The target is a GP-PDE domain-containing protein from Hyphomonadaceae: MAQAFTLTDFVYAHRGLWSGHTTPENTMAAFEAAAQYGLGMEFDIRPDLDGNLVVFHDDTLDRLAGRPDRVEDLTSDDLQDIMVAGSHRLPTFERLLAKWPHKLPLLTEMKLDGRTDPADLGRRTGDLLQNYAGRAAAMSFSEDAVRALPSDVTRGQLIGPSHKIGRSEFETILQRALSDEIDYIAINIADVDGIRRHVPENLPVVCWTVRTLDEVRRSVHENVAIIFEHLAPGLVSAYALP

The starting design is a 67-residue minibinder: MTPAEKLAVQIRQKYRRLKAISDSGDNSDDAKAEKKRLKAEIFDIIPALQKHGYTQDQIAAAMYAPN

Backbone model:
Amino acid sequence: MAQAFTLTDFVYAHRGLWSGHTTPENTMAAFEAAAQYGLGMEFDIRPDLDGNLVVFHDDTLDRLAGRPDRVEDLTSDDLQDIMVAGSHRLPTFERLLAKWPHKLPLLTEMKLDGRTDPADLGRRTGDLLQNYAGRAAAMSFSEDAVRALPSDVTRGQLIGPSHKIGRSEFETILQRALSDEIDYIAINIADVDGIRRHVPENLPVVCWTVRTLDEVRRSVHENVAIIFEHLAPGLVSAYALP
Amino acid sequence: MTPAEKLAVQIRQKYRRLKAISDSGDNSDDAKAEKKRLKAEIFDIIPALQKHGYTQDQIAAAMYAPN
């Protein structure tokens, strides 16, 4: 049974605590670095061709592994030999869950590439998280993936920045999430100022991607949890946590 | 001490006070207000240290340094 946690009791390393080629994003090395600083973590999962869940952000392996292939087009056997920055394997979601310290929270972003049924991704993610003893949540921009998560899994709705999707669309997604009894929302840093006036007082909010100390200050001012990168974790923790 | 060294001492002292309040478990309105003031003061010191050439890692090290 998953452990409860308060979203704002932690700060979250975006794709782990990564730094260039030495500690690439979304790798076990980046996750270990985040854990060593006592951080929560945000990371990305995708289904492979077999429907197994791997930790990877992009649709294709091009940027991080130099291959043009779409992750969703490759079998688990194909993916096991792929190296990020020449030396880091793609983690499976199961391996991450097996290794991650249970006291630190995981924020799982479910990502889609148009091939996989969103509800199927939500169900597969939920099956693993229901059996996970640690602190974890799952979230997506896909409302259908989020709805497919079991109600005993902590569920987040990612909402795109209002300046890109429009204020009306932002509000519509927010209201649907509230009607669906969402556990938290995840918003872009561009929407953080004044957000508490537009959401229920007790609804947890997290924002992405915080990259400056001013953005940390603004998020703390709004009682919004922080998914960050390119900041010293000690400084983020000192600001965001007592 | 240089101006930067004075700021480094100040940020360390404010952080230690903040941590002492947190470690005490005091959740009174007065304690919450004091922590809010200390966080705001720390926020103001950080850009001043950056102007003096401190990296974020160096500021964190100064903040966590022993007395």

The site lies near the C-terminal end of the target sequence shown. From binder helix 2, Phe43 rests against target Arg217 and Tyr239, Ile46 against target Leu213 and Tyr239, and Lys35 against target Pro242. Binder helix 3 gathers Gln56, Ile59, Ala60 and Met63 around target Leu235, while Tyr15 of binder helix 1 meets target Ala238.

All structures and binding outcomes here are computational estimates, and none has been measured. Each trial is compared with the parent, meaning the best design so far, and every replacement is in the binder.

The Ala60Leu variant is predicted to bind the target worse than the parent. Binder Ala60, in helix 3, sets its methyl group against target Leu235, and with leucine there the binder cannot be placed reliably. The helix probably sits too close to the target to admit a larger side chain, even a nonpolar one.

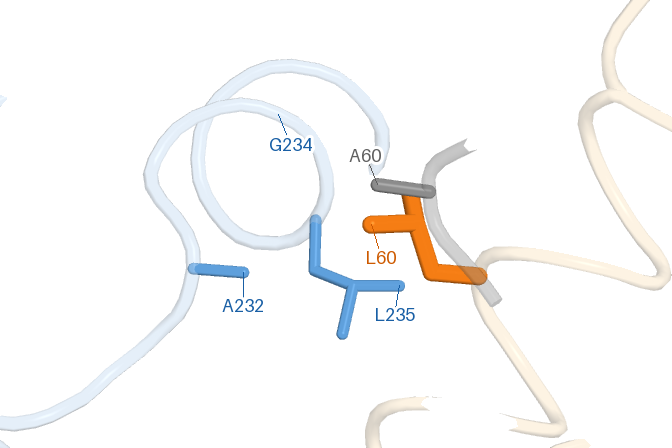
Ala60Leu is shown with the old side chain in gray, the new one in orange, and target Ala232, Gly234 and Leu235 in blue. In every panel, a dashed line is a polar contact in that particular model; the text counts only contacts that most of the models share.

With Ile46Glu, the binder is expected to grip the target less well. In the parent, Ile46 of helix 2 lies against target Leu213 and Tyr239, whereas the variant has no dependable bound arrangement. A likely cost is that a carboxylate must shed water to occupy this largely nonpolar patch.

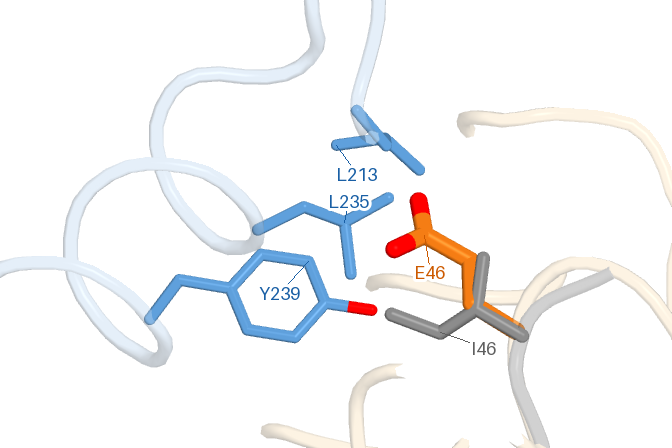
Ile46Glu is overlaid on the parent's pose, beside target Leu213, Leu235 and Tyr239.

The next trial assesses Ile59Pro, and the binder underperforms the parent in predicted binding. Binder Ile59 touches target Leu235, but the variant's position on the target is uncertain. Proline lacks the amide hydrogen that a helix uses for backbone hydrogen bonding, so it may distort helix 3 as well as remove a nonpolar contact.

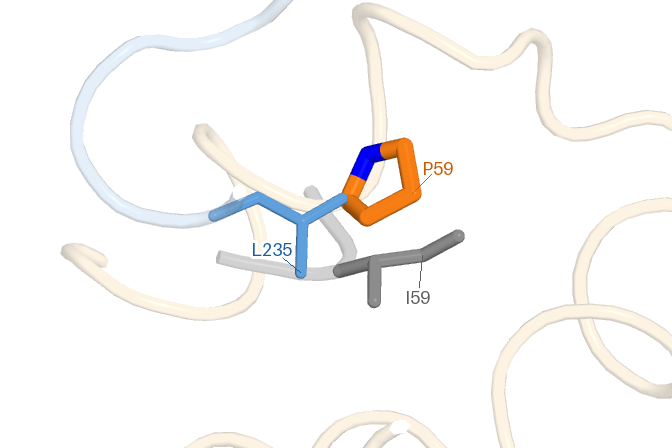
Ile59Pro is shown with target Leu235.

After Lys36Phe, the binder shows a computed gain in affinity over the parent. Binder Lys36, in helix 2, has no consistent partner on the target, while the phenylalanine ring lies against target Asn223. Binder Tyr15, Leu18 and Lys19 also come into contact with target Leu241, although binder Ile59 leaves target Leu235. The benefit may come from both the ring's own contact and the closer engagement of helix 1. This variant becomes the parent.

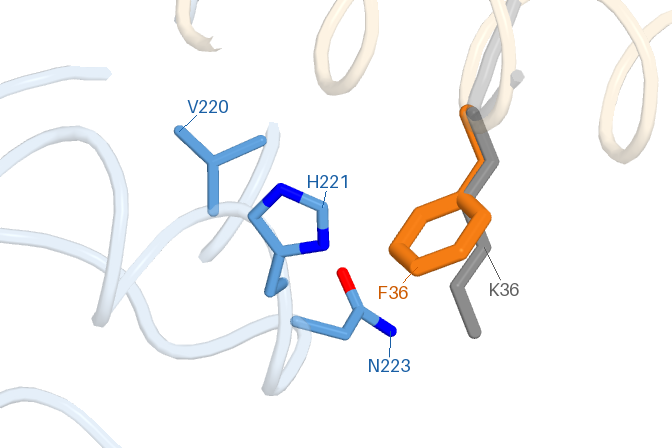
Lys36Phe is shown near target Val220, His221 and Asn223, with the earlier binder overlaid on the new pose.

In the Gln56Glu variant, modelled recognition of the target is poorer. Binder Gln56, in helix 3, touches target Leu213 and Leu235 and hydrogen-bonds to the backbone of target Ala232. Glutamate keeps the leucine contacts but loses the bond, plausibly because it cannot donate a hydrogen to a backbone carbonyl as an amide can. Elsewhere, binder Ile59 regains target Leu235 and binder Lys19 loses target Leu241.

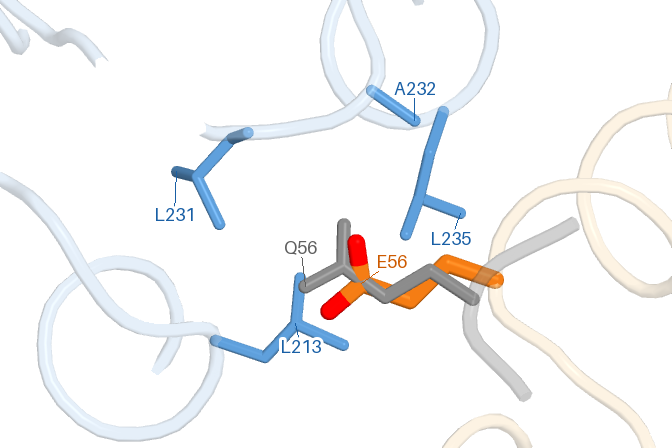
Gln56Glu is shown among target Leu213, Leu231, Ala232 and Leu235.

The Ser22Leu variant is predicted to bind the target far worse. The parent's Ser22, in helix 1, hydrogen-bonds to the backbone of target Pro242, and no trustworthy complex emerges with leucine. Leucine has no hydroxyl and needs more room, so either the missing bond or crowding could be responsible.

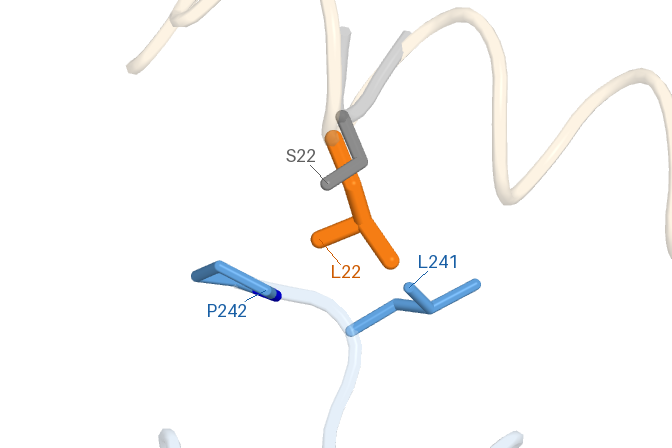
Ser22Leu is overlaid on the parent's pose, next to target Leu241 and Pro242.

With Gln56Phe, the binder is expected to grip the target much more weakly. Its placement is unresolved, so the ring's contacts cannot be read. Phenylalanine might seem suited to target Leu213 and Leu235, but it is bulky and, like glutamate, cannot reproduce the glutamine's hydrogen bond to target Ala232. This suggests that nonpolar surface alone is not enough here.

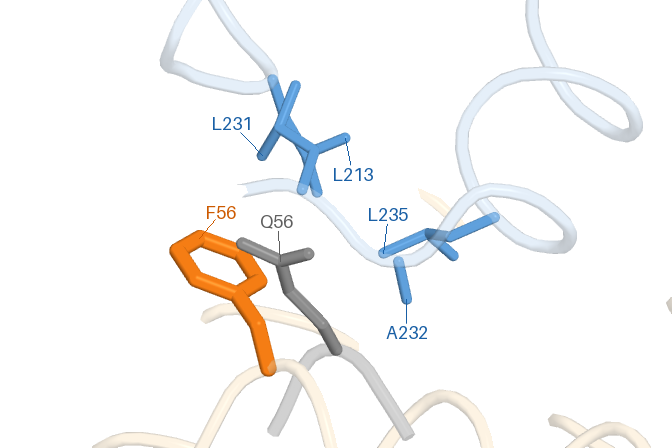
Gln56Phe is shown with target Leu213, Leu231, Ala232 and Leu235.

Ser22Gln is assessed next, and the binder's computed binding falls below the parent's. The serine's bond to target Pro242 gives way to a complex too uncertain to interpret. Glutamine can form hydrogen bonds, so this result and the leucine result together suggest that binder position 22 needs a short side chain.

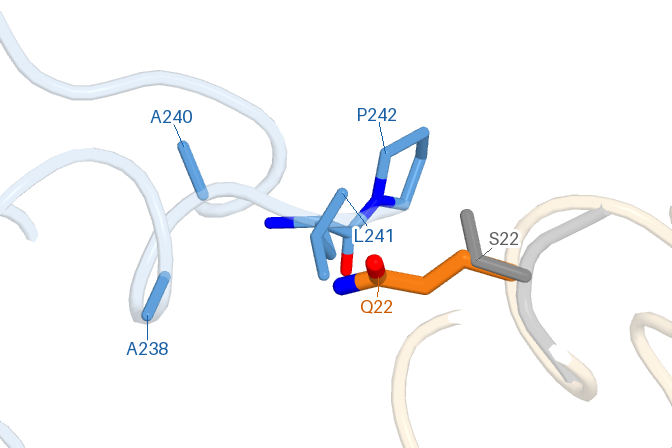
Ser22Gln is overlaid on the parent's pose, with target Ala238, Ala240, Leu241 and Pro242.

After Lys19Ala, the binder shows a predicted loss in affinity relative to the parent. Binder Lys19, in helix 1, leans on target Leu241, and the alanine variant finds no well-defined seat on the target. The lysine's hydrocarbon stem may supply packing that a methyl group cannot, but the contacts do not settle the cause.

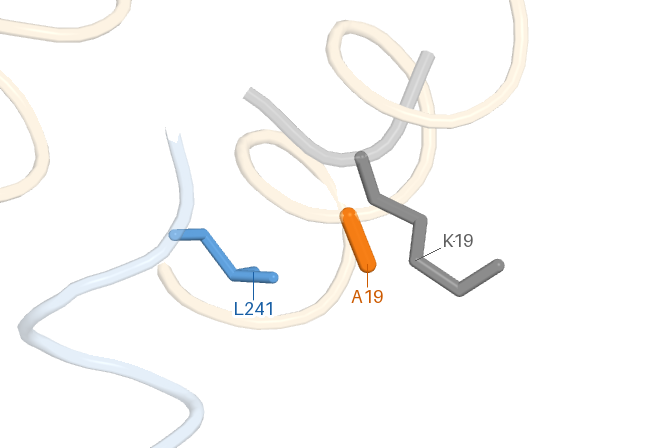
Lys19Ala is shown beside target Leu241.

In the Phe43Trp variant, modelled recognition of the target is far better. Binder Phe43, in helix 2, contacts target Val216, Arg217, Val220 and Tyr239. Tryptophan keeps these and also reaches target Leu213, Val236 and Ala238, so its larger ring appears to fill this mostly nonpolar hollow between target helices more completely.

Nearby, binder Pro47 and Gln50 pick up target Leu213, and binder Gln56 picks up target Leu231. Binder Tyr15 loses target Ala238, binder Lys19 loses target Leu241, and a salt bridge from binder Asp44 to target Arg217 opens. Trp43 is carried forward with Phe36 in the new parent.

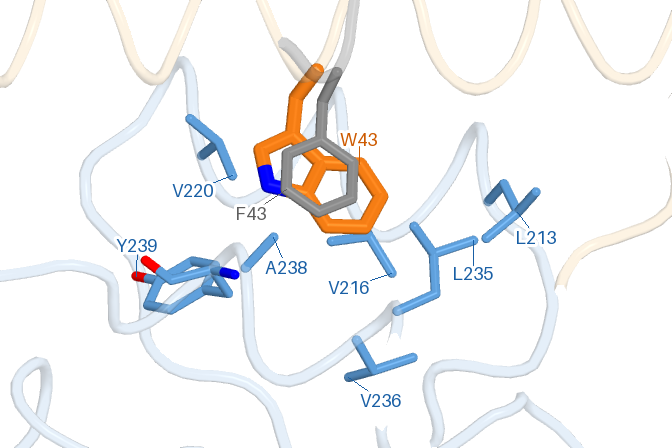
Phe43Trp is shown among target Leu213, Val216, Val220, Leu235, Val236, Ala238 and Tyr239.

The Lys39Arg variant is predicted to bind the target far worse than this parent. Binder Lys39, in helix 2, lies along target Val220 and Tyr239 and hydrogen-bonds to the latter's backbone. Arginine keeps the tyrosine interactions but leaves the valine and forms a salt bridge with target Asp9. Binder Lys35 also turns to that aspartate, leaving target Pro242, and binder Ile46 and Pro47 lose target Leu213. Binder Tyr15 and Phe36 gain target Ala238 and His221, respectively, but the new interactions apparently do not repay the lost packing.

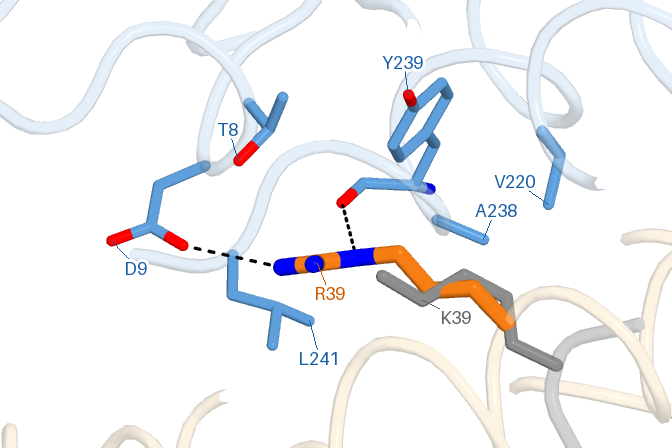
Lys39Arg is shown with target Thr8, Asp9, Val220, Ala238, Tyr239 and Leu241.

With Gln56Asp, the binder's expected grip on the target is much weaker. The parent's Gln56 fits among target Leu213, Leu231, Ala232 and Leu235, still bonded to the alanine's backbone, while the variant cannot be positioned with confidence. Aspartate is shorter and charged. Like glutamate and phenylalanine, it also lacks a side-chain hydrogen-bond donor, which may be their shared defect.

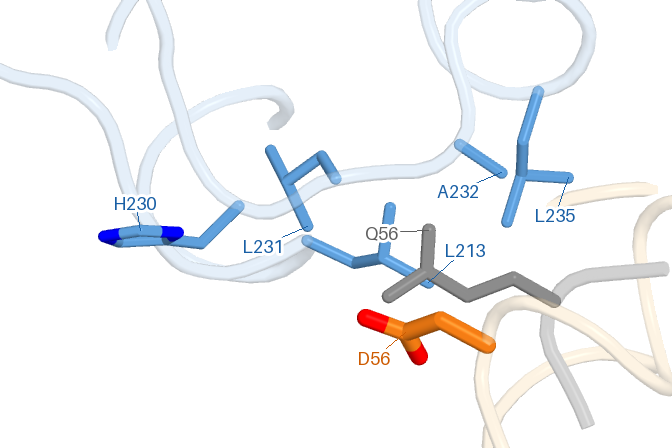
Gln56Asp is shown near target Leu213, His230, Leu231, Ala232 and Leu235.

When Ile59Phe is assessed, the binder underperforms the parent by a wide margin in predicted binding. Both side chains touch target Leu235 from helix 3, but other contacts disappear: binder Lys35 loses target Pro242, binder Trp43 loses target Val236, and binder Ile46 loses target Leu235. The larger ring may wedge the binder out of its close fit.

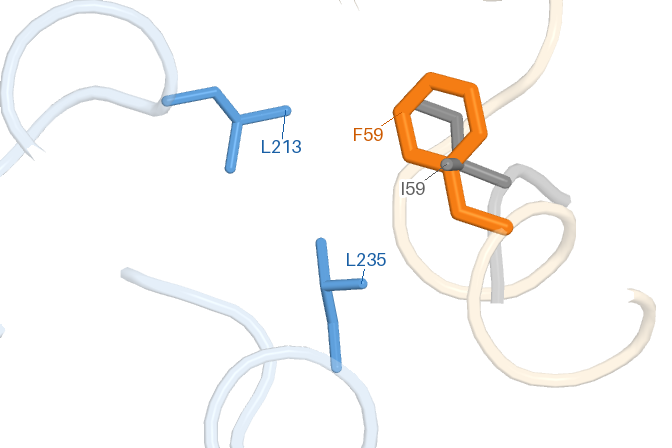
Ile59Phe is shown beside target Leu213 and Leu235.

After Ala60Gly, the binder shows a computed loss in affinity. The alanine's methyl group rests on target Leu235, which glycine only grazes, and a new contact from binder Phe36 to target His221 does not appear to compensate. Glycine may also loosen helix 3. Taken with the leucine trial, this points to a space that suits about one methyl group.

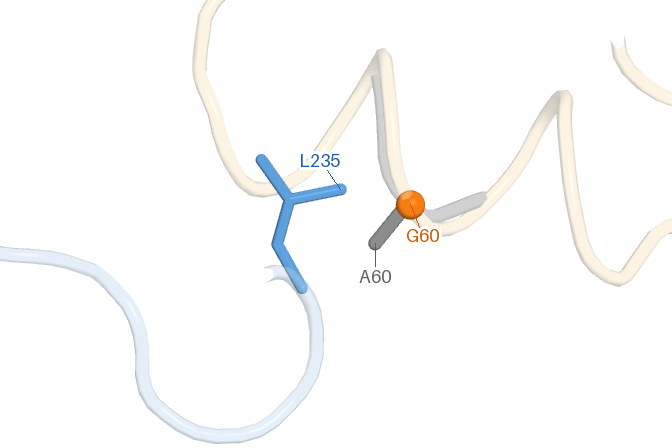
Ala60Gly is shown with target Leu235.

In the Trp43Leu variant, modelled recognition of the target is far poorer. Leucine still touches target Arg217 and Tyr239, and its backbone hydrogen-bonds to that arginine, but it misses target Leu213, Val216, Val220, Val236 and Ala238. Binder Pro47 loses target Leu213 and Arg217, and binder Asp44 trades its hydrogen bond to target His221 for a salt bridge with target Arg217. Despite added contacts from binder Tyr15 and Phe36, the result fits a need for bulk at position 43, where tryptophan surpasses both smaller residues.

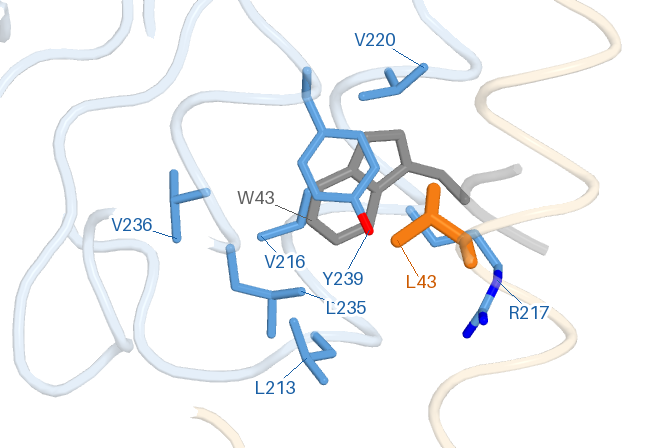
Trp43Leu is shown among target Leu213, Val216, Arg217, Val220, Leu235, Val236 and Tyr239.

The Pro47Val variant is predicted to bind the target better. Valine meets the same target residues as proline, namely Leu213, Asp214 and Arg217, so its own partners do not explain the gain. It does restore a backbone amide hydrogen, which may steady binder helix 2, and binder Asp44 regains its salt bridge with target Arg217. Either could contribute, and the replacement is kept.

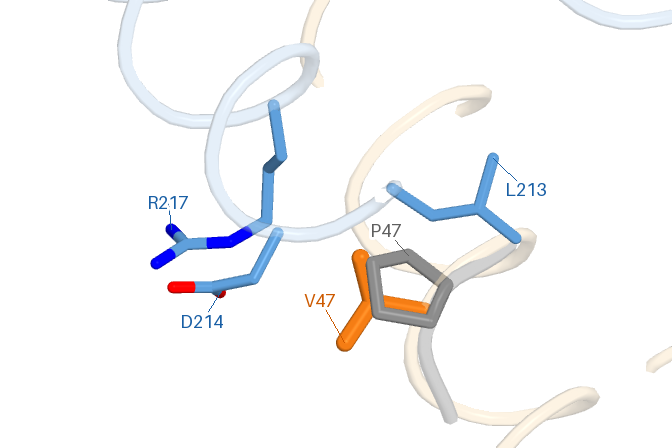
Pro47Val is shown next to target Leu213, Asp214 and Arg217.

The best design overall carries Lys36Phe, Phe43Trp and Pro47Val, and it is predicted to bind far better than the start, through a confidently modelled interface: MTPAEKLAVQIRQKYRRLKAISDSGDNSDDAKAEKFRLKAEIWDIIVALQKHGYTQDQIAAAMYAPN

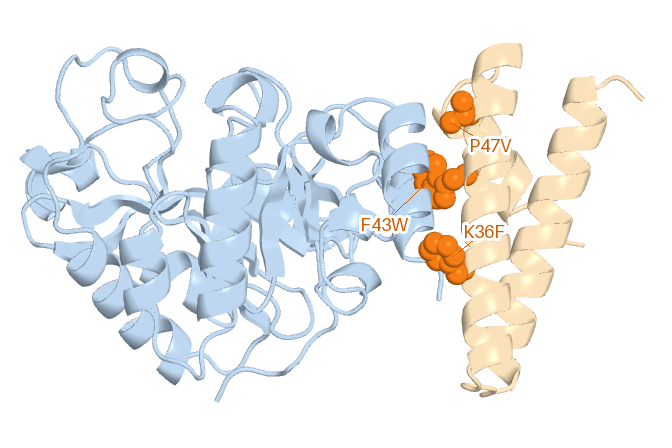
The whole final complex is shown with the target in pale blue, the binder in pale orange, and the side chains that differ from the start as orange spheres.

For this target, the predictions favor a binder anchored by a large aromatic side chain at position 43, with tryptophan spanning the hollow lined by target Leu213, Val216, Val220, Val236 and Tyr239. Along the same binder helix, they favor phenylalanine at 36 against target Asn223, and nonpolar Ile46 and Val47 over target Leu213. Polar contacts flank this core: binder Lys39 bonds to the backbone of target Tyr239 and Leu241, and binder Asp44, itself never varied, pairs with target Arg217 and His221.

Around target Leu235, the predictions favor closely sized nonpolar residues, with isoleucine at binder position 59 and alanine at 60. They also favor side chains matched to the target's exposed backbone, namely binder Gln56 for target Ala232 and the small binder Ser22 for target Pro242. They disfavor acidic residues at binder positions 46 and 56, added bulk at 22, 56, 59 and 60, smaller side chains at 19, 43 and 60, proline at 47 and 59, and even the seemingly conservative change to arginine at 39.